ThiS is a small sulfur-carrier protein of bacterial thiamine biosynthesis. The site considered here centres on its β-strands and takes in neighbouring loops and the C-terminal tail. The binder is a nanobody of 126 residues.

Target sequence: MNISVNGETREVAPGTALDTLVRTLTAAPSGVAAALNETVVPRAQWATTALSDGDRVEVLTAVQGG

Starting nanobody: AVQLQASGGGFVQPGGSLRLSCAASGFTSVLSPYGWFRQAPGKEREFVSAIVVGIGATYYADSVKGRFTISRDNSKNTVYLQMNSLRAEDTATYYCARKRYAGEFNPGDEGDYDVWGQGTQVTVSS

Modelled complex:
Amino acid sequence: MNISVNGETREVAPGTALDTLVRTLTAAPSGVAAALNETVVPRAQWATTALSDGDRVEVLTAVQGG
Amino acid sequence: AVQLQASGGGFVQPGGSLRLSCAASGFTSVLSPYGWFRQAPGKEREFVSAIVVGIGATYYADSVKGRFTISRDNSKNTVYLQMNSLRAEDTATYYCARKRYAGEFNPGDEGDYDVWGQGTQVTVSS
């Protein structure tokens, strides 16, 4: 199935959970936010949030800058 | 089309206050950051402040920390920069910018922002 991740099309297996997708994008243990279809998804819900064809995913990793 | 509109600049005496506004259209992202930058004549553009509207995270340059406050309205289509205790050194053209897509975000890196508004002039003089 096809989803959008940070504006780029990505093919994933049907039923892929959000936590699995996030782990492929970043190894950061903290400082990561995710949203699905314009709704912020709390970290505690990533493993139970299944993706669907056409979903729009955003993943933000903030760098502590000066 | 995706557009940004900055407004609220003007003339103010030292110690005064102004509030800048940045109105966005055409955006659907909740993790896409807004940034404020400024440029004085003969100087490089510098970072002022940033916000990630959907989670409320805020960032400030050291030179403005404690004096400037970035915020958002309830619709999340407009961000504000409240500038207090203004100094002559704050005189600049202020630019609103946005990173269209999330990903790795460095608030102080102007290269991370890919949509820029027109500038609004802020002049602090006695």

Residues are numbered sequentially along each chain, without an antibody numbering scheme. All structures and binding effects are computed estimates that await experimental confirmation.

At the start, Leu31 of the binder's CDR1 rests against target Ala33, Ala34, Ala35, Glu58 and Leu60. From CDR2, Val52 meets target Leu60, and Ile55 meets target Ala33 and Val40. In CDR3, Gly103 and Phe105 form backbone hydrogen bonds with the main chain of target Val59, Thr61 and Val63. Each round modifies the best design so far, called the reference, and is compared with it.

Round 1 combines L31N and Y101K. Carrying both, the binder is predicted to bind worse than the reference. Leu31 had covered a largely nonpolar patch, and Tyr101 had lain against target Asn6 and Gly7. The variant cannot be placed reliably, so its contacts are unknown. A polar amide plausibly suits the patch poorly, but the two substitutions cannot be separated.

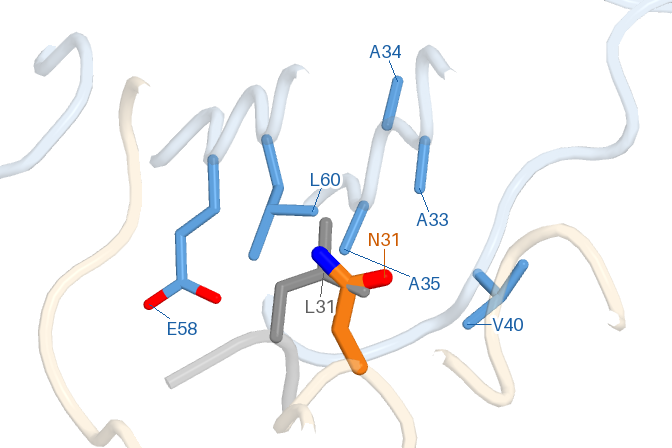
L31N beside target Ala33, Ala34, Ala35 and Leu60, with the old side chain gray, the new one orange and target residues blue. Throughout, dashed lines are the polar contacts of just the one model drawn; the text goes by what most predictions agree on, which may be fewer bonds.

Round 2 tests Y101R alone, and predicted binding stays put. Arginine gives up the tyrosine's contacts with target Asn6 and Gly7 and finds no lasting partner, while a few contacts shift elsewhere. The aromatic ring therefore seems to contribute little. The reference keeps Tyr101.

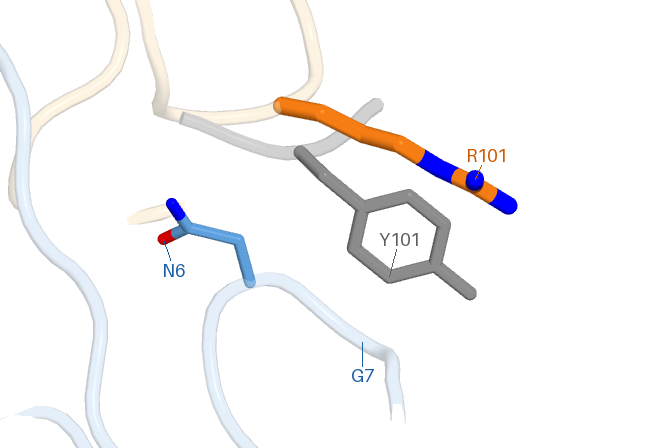
Y101R with target Asn6 and Gly7.

Round 3 introduces S32Y, giving a binder expected to be looser than the reference. Ser32 only grazes target Glu58, and the tyrosine variant yields no dependable model of the complex. A large ring next to binder Leu31 may disturb the loop, though no contacts are available to confirm this.

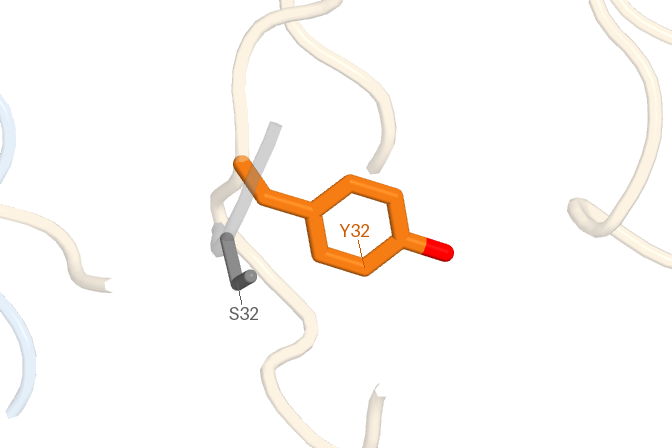
S32Y, with no target residue near enough to draw.

In round 4, the S29G variant's computed affinity for the target increases. Serine's hydrogen bond to target Glu58 gives way to a glancing contact, so the contacts do not explain the gain. Glycine permits backbone angles that other residues resist and may let CDR1 settle more comfortably. S29G enters the reference.

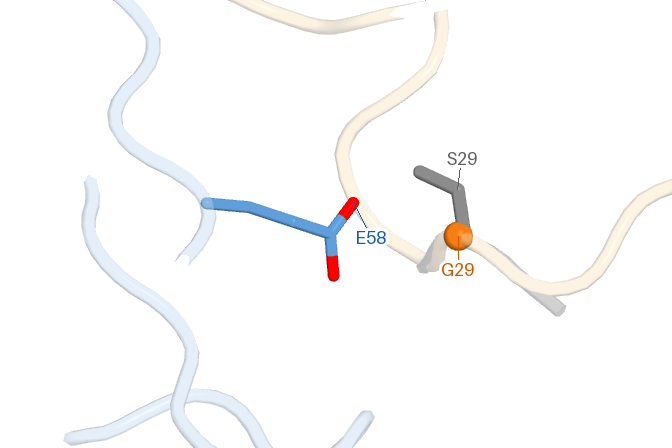
S29G with target Glu58.

Round 5 makes A102N, and the binder carrying it is predicted to bind far worse. Alanine sits against target Leu60. Asparagine keeps that contact and reaches target Asn6, but binder Tyr101 leaves target Asn6 and Gly7, and binder Ile55 leaves target Val40. Round 2 tolerated those same losses, so the likelier cost is fitting a larger, polar group beside the target's leucine.

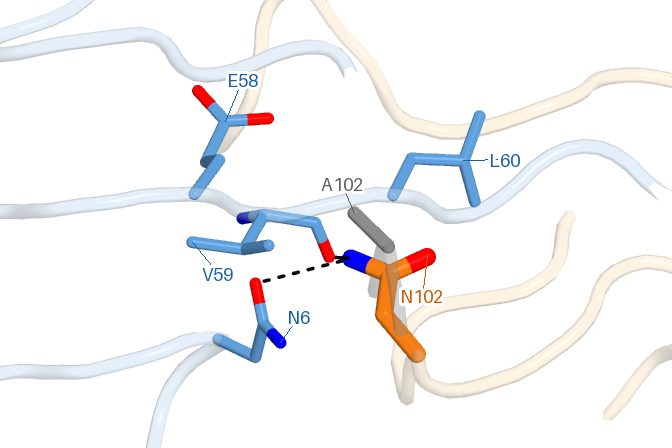
A102N among target Asn6, Glu58, Val59 and Leu60.

Round 6 pairs E104Y with F105W, and predicted binding goes up. Glu104 had only skimmed target Thr61 and Val63. Tyrosine packs against both and against target Thr26, hydrogen bonding to Thr26 and the backbone of target Leu25. Tryptophan preserves phenylalanine's backbone bonds and extends its packing from target Leu60 to Ala62. Binder Pro33 and Asn106 also gain contacts with target Leu60 and Gln64, respectively. Either larger ring could be responsible, and both substitutions are carried forward.

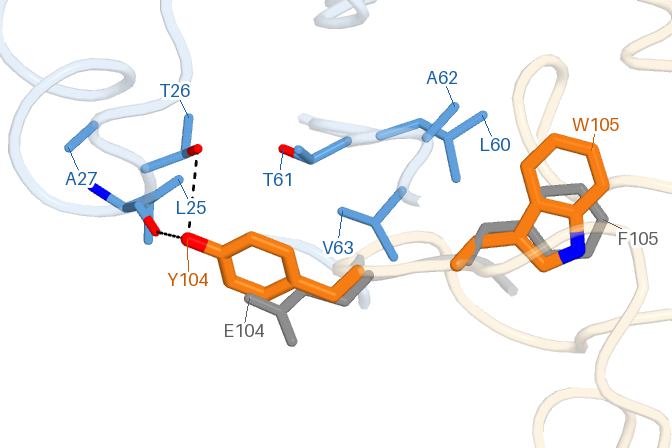
E104Y and F105W with target Leu25, Thr26 and Leu60 through Val63.

Round 7 brings G29A and Y104I, leaving the binder on a par with the reference in the prediction. Alanine, like glycine, hardly meets target Glu58. Isoleucine retains packing on target Val63 but loses the tyrosine's other contacts, including its hydrogen bonds. Unless the substitutions offset each other, those bonds seem worth little. Neither change is kept.

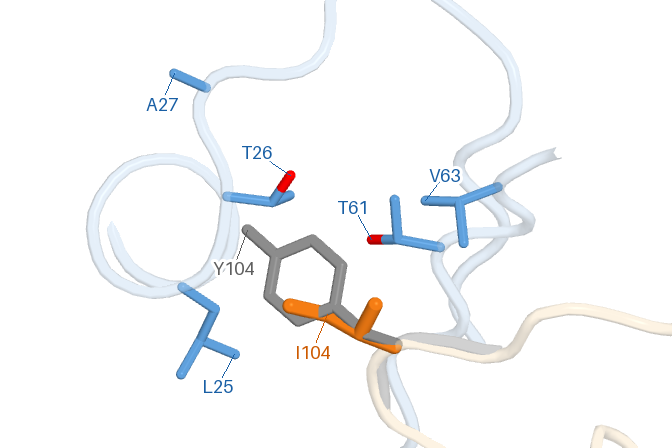
Y104I near target Leu25, Thr26, Thr61 and Val63.

In round 8, the P107I variant's modelled affinity is maintained. Proline only brushes target Val63, whereas isoleucine packs against target Val63 and Gln64 and makes a backbone hydrogen bond with Val63. Binder Asn106 meanwhile loses its contact with Gln64, so the gains and losses may cancel. Pro107 stays.

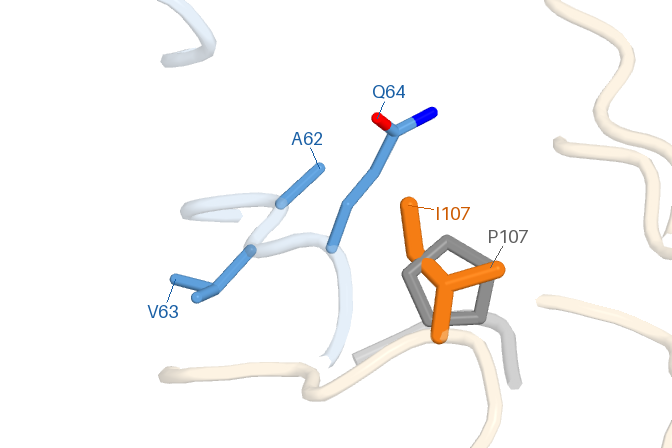
P107I alongside target Ala62, Val63 and Gln64.

Round 9 applies the reversion Y104E, with which the binder is predicted to bind like the reference. The tyrosine's packing and hydrogen bonds vanish, leaving glutamate in faint contact with target Thr61 and Val63. Since Trp105 is still present, this points to F105W as the main source of the gain in round 6. The reference retains Tyr104.

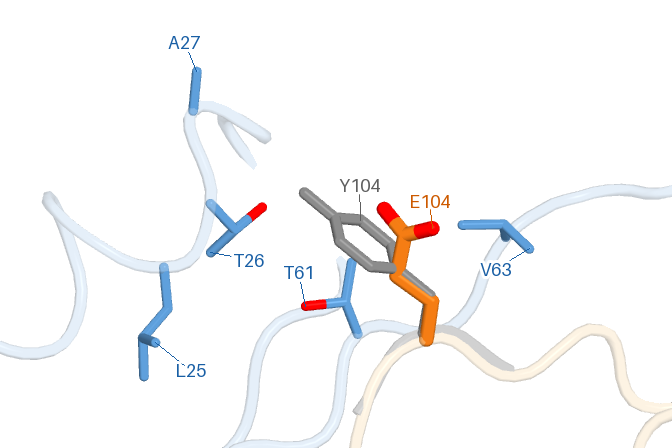
Y104E near target Leu25, Thr26, Thr61 and Val63.

Round 10 tries N106G, and computed binding holds steady. Asparagine lies against target Val63 and Gln64, while glycine scarcely reaches Val63. This side chain's packing on the target's tail appears dispensable, and the reference is unchanged.

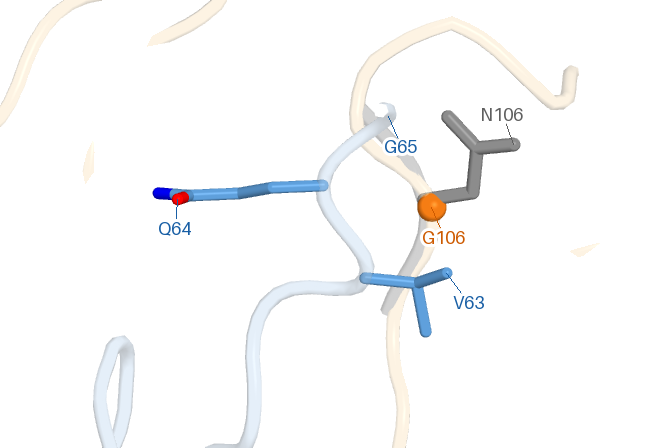
N106G with target Val63, Gln64 and Gly65.

Round 11 joins W105F with N106L, and the expected outcome is a looser binder. Phenylalanine keeps the same target partners as tryptophan, but leucine contacts target Val63 without reaching Gln64, and binder Tyr104 stops packing on target Thr26. A smaller ring may cover target Leu60 and Ala62 less fully, although the leucine could share the blame.

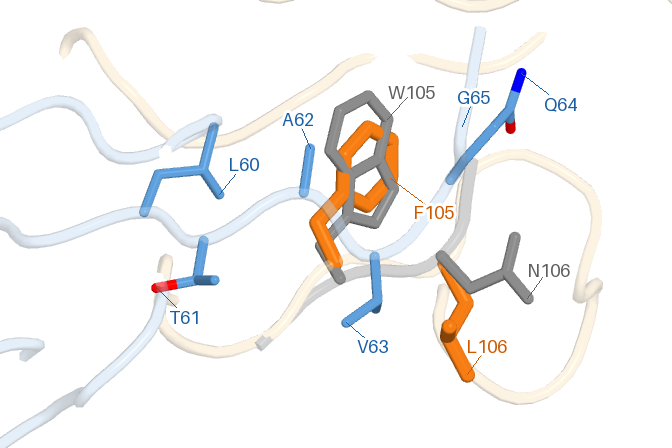
W105F and N106L along target Leu60 through Gly65.

In round 12, the predicted affinity of the variant with V30K and A102M decreases. Lysine keeps valine's contact with target Glu38 but loses the backbone hydrogen bond to target Glu58. Methionine spreads from target Leu60 onto Glu58, and binder Leu31 loses its hold on both, even as binder Lys99 reaches Leu60. The longer side chain at 102 may crowd CDR1, in keeping with round 5, but neither substitution is isolated.

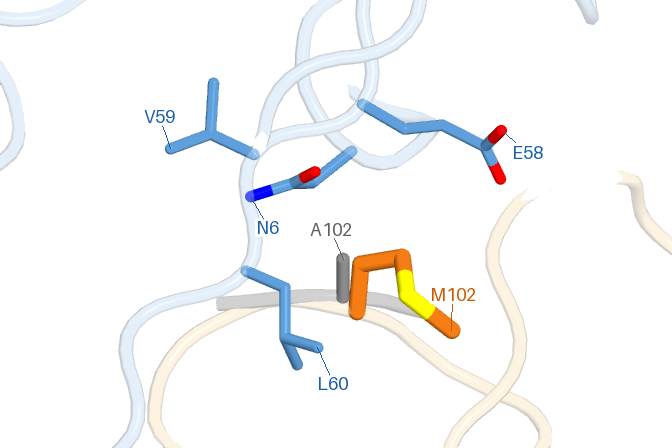
A102M among target Asn6, Glu58, Val59 and Leu60.

Round 13 makes G103L. Carrying it, the binder is predicted to bind far worse than the reference. Glycine bonds to the backbones of target Val59 and Thr61. Leucine adds packing on target Leu25 and Val59 but forfeits the bond to Val59, and binder Pro33 and Ala102 come away from target Leu60. A side chain here probably obstructs the close approach of the two backbones.

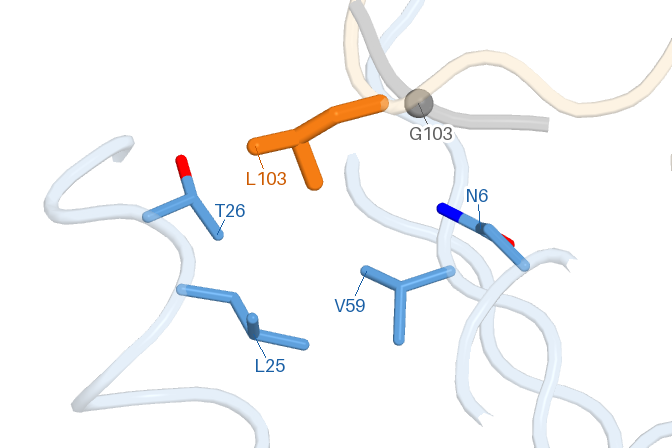
G103L with target Asn6, Leu25, Thr26 and Val59.

Round 14 tests V53P, and modelled binding goes up. Neither valine nor proline makes a persistent contact with the target, so the interface offers no direct explanation. Proline restricts the backbone and may hold CDR2 in a shape that presents binder Val52 and Ile55 well. V53P joins the reference.

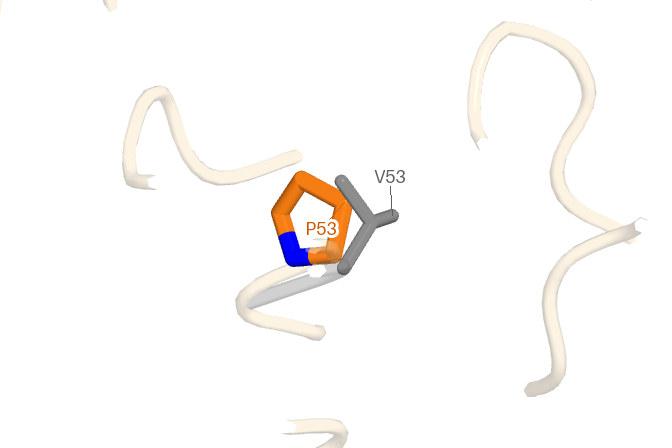
V53P, with no target residue within drawing distance.

Round 15 introduces W105M, giving a binder expected to be far looser. Methionine maintains the backbone bonds to target Thr61 and Val63 and still touches Leu60, but it misses Ala62, and binder Tyr104 no longer packs on target Thr26. New contacts from binder Tyr59 and Pro107 to the target's tail do not compensate. A broad, rigid ring apparently suits this surface better than a flexible chain.

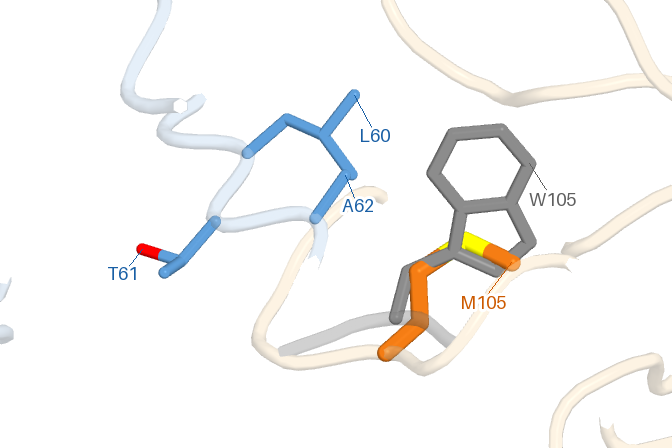
W105M against target Leu60, Thr61 and Ala62.

In round 16, the L31E variant's computed affinity decreases sharply. No trustworthy bound arrangement emerges. Glutamate in leucine's place would bring a charge onto the target's alanines and Leu60, close to the like charge of target Glu58. Together with round 1, this suggests that the position needs a hydrophobic side chain.

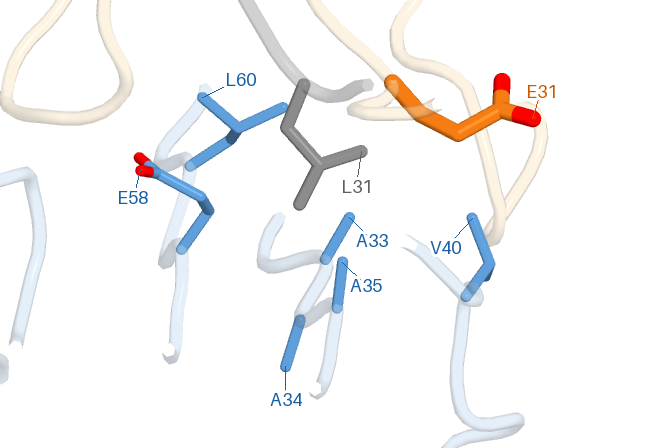
L31E beside target Ala33, Ala34, Ala35, Glu58 and Leu60.

Round 17 combines V30K and G103S, and with them the binder is predicted to bind far worse. Lys30 keeps the contacts with target Glu38 and Glu58, Ser103 keeps both backbone bonds, and binder Ala102 gains a hydrogen bond to target Asn6. The contacts thus leave the loss unexplained. Both V30K and a replacement of Gly103 appeared in earlier setbacks, so either could be responsible.

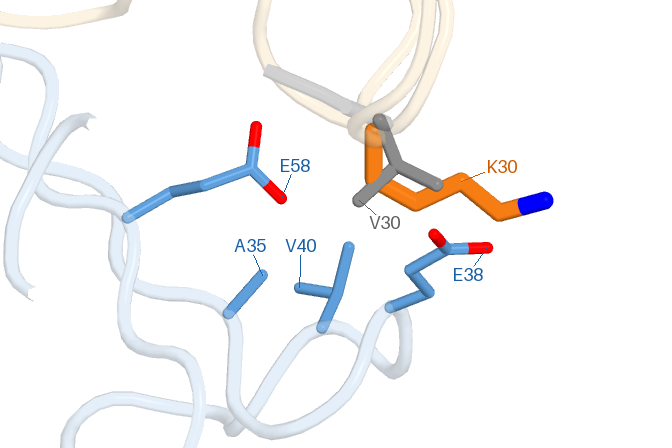
V30K near target Ala35, Glu38, Val40 and Glu58.

Round 18 tries A57D, and predicted binding stays where it is. Neither residue engages the target consistently, so the added charge in CDR2 presumably remains in solvent. The substitution is not retained.

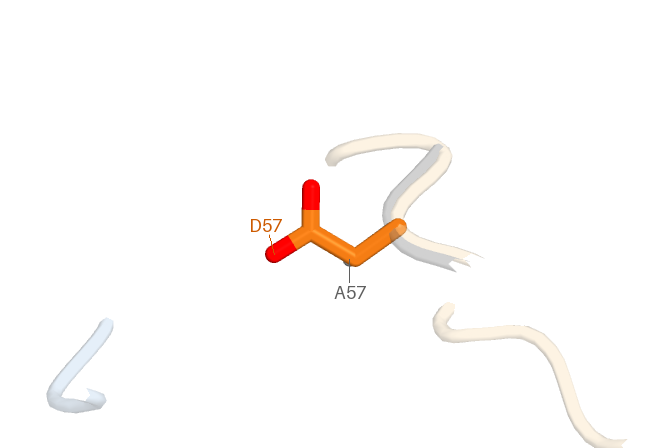
A57D, with no target residue close enough to show.

The best design is the reference established in round 14. It carries S29G, V53P, E104Y and F105W, has a confidently modelled interface, and is predicted to bind far better than the starting nanobody.

Final nanobody: AVQLQASGGGFVQPGGSLRLSCAASGFTGVLSPYGWFRQAPGKEREFVSAIVPGIGATYYADSVKGRFTISRDNSKNTVYLQMNSLRAEDTATYYCARKRYAGYWNPGDEGDYDVWGQGTQVTVSS

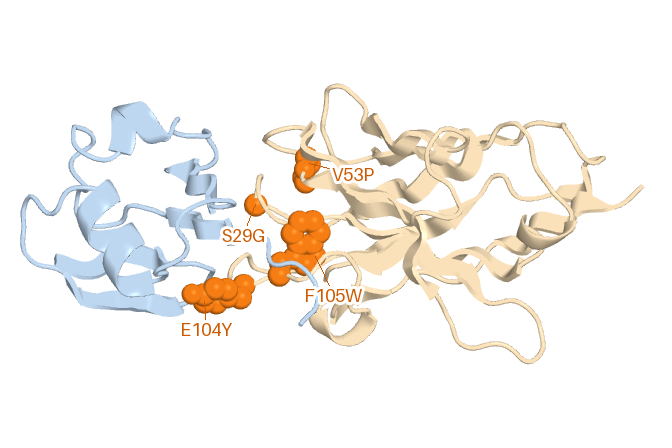
The whole final complex, with the target pale blue, the binder pale orange and side chains that differ from the start as orange spheres.

The predictions favor a binder that surrounds target Leu60 with nonpolar groups and pairs its CDR3 backbone with target Val59, Thr61 and Val63. On the binder, this means a hydrophobic leucine at 31, a small alanine at 102, glycine at 103 and a large aromatic residue, preferably tryptophan, at 105. Val30, Pro33, Val52 and Ile55 supply supporting contacts. Glycine at 29 and proline at 53 also help, perhaps through loop shape, while binder positions 57, 101, 104, 106 and 107 each accept a substitution with little predicted effect.

The predictions disfavor polar or charged residues at binder position 31, bulk at 32 or 102, a side chain at 103 and a flexible chain in place of the ring at 105. Lysine at 30 is suspect, though never tested alone. Extra contacts at the edge of the site appear to matter less than preserving the nonpolar centre and the close pairing of the backbones.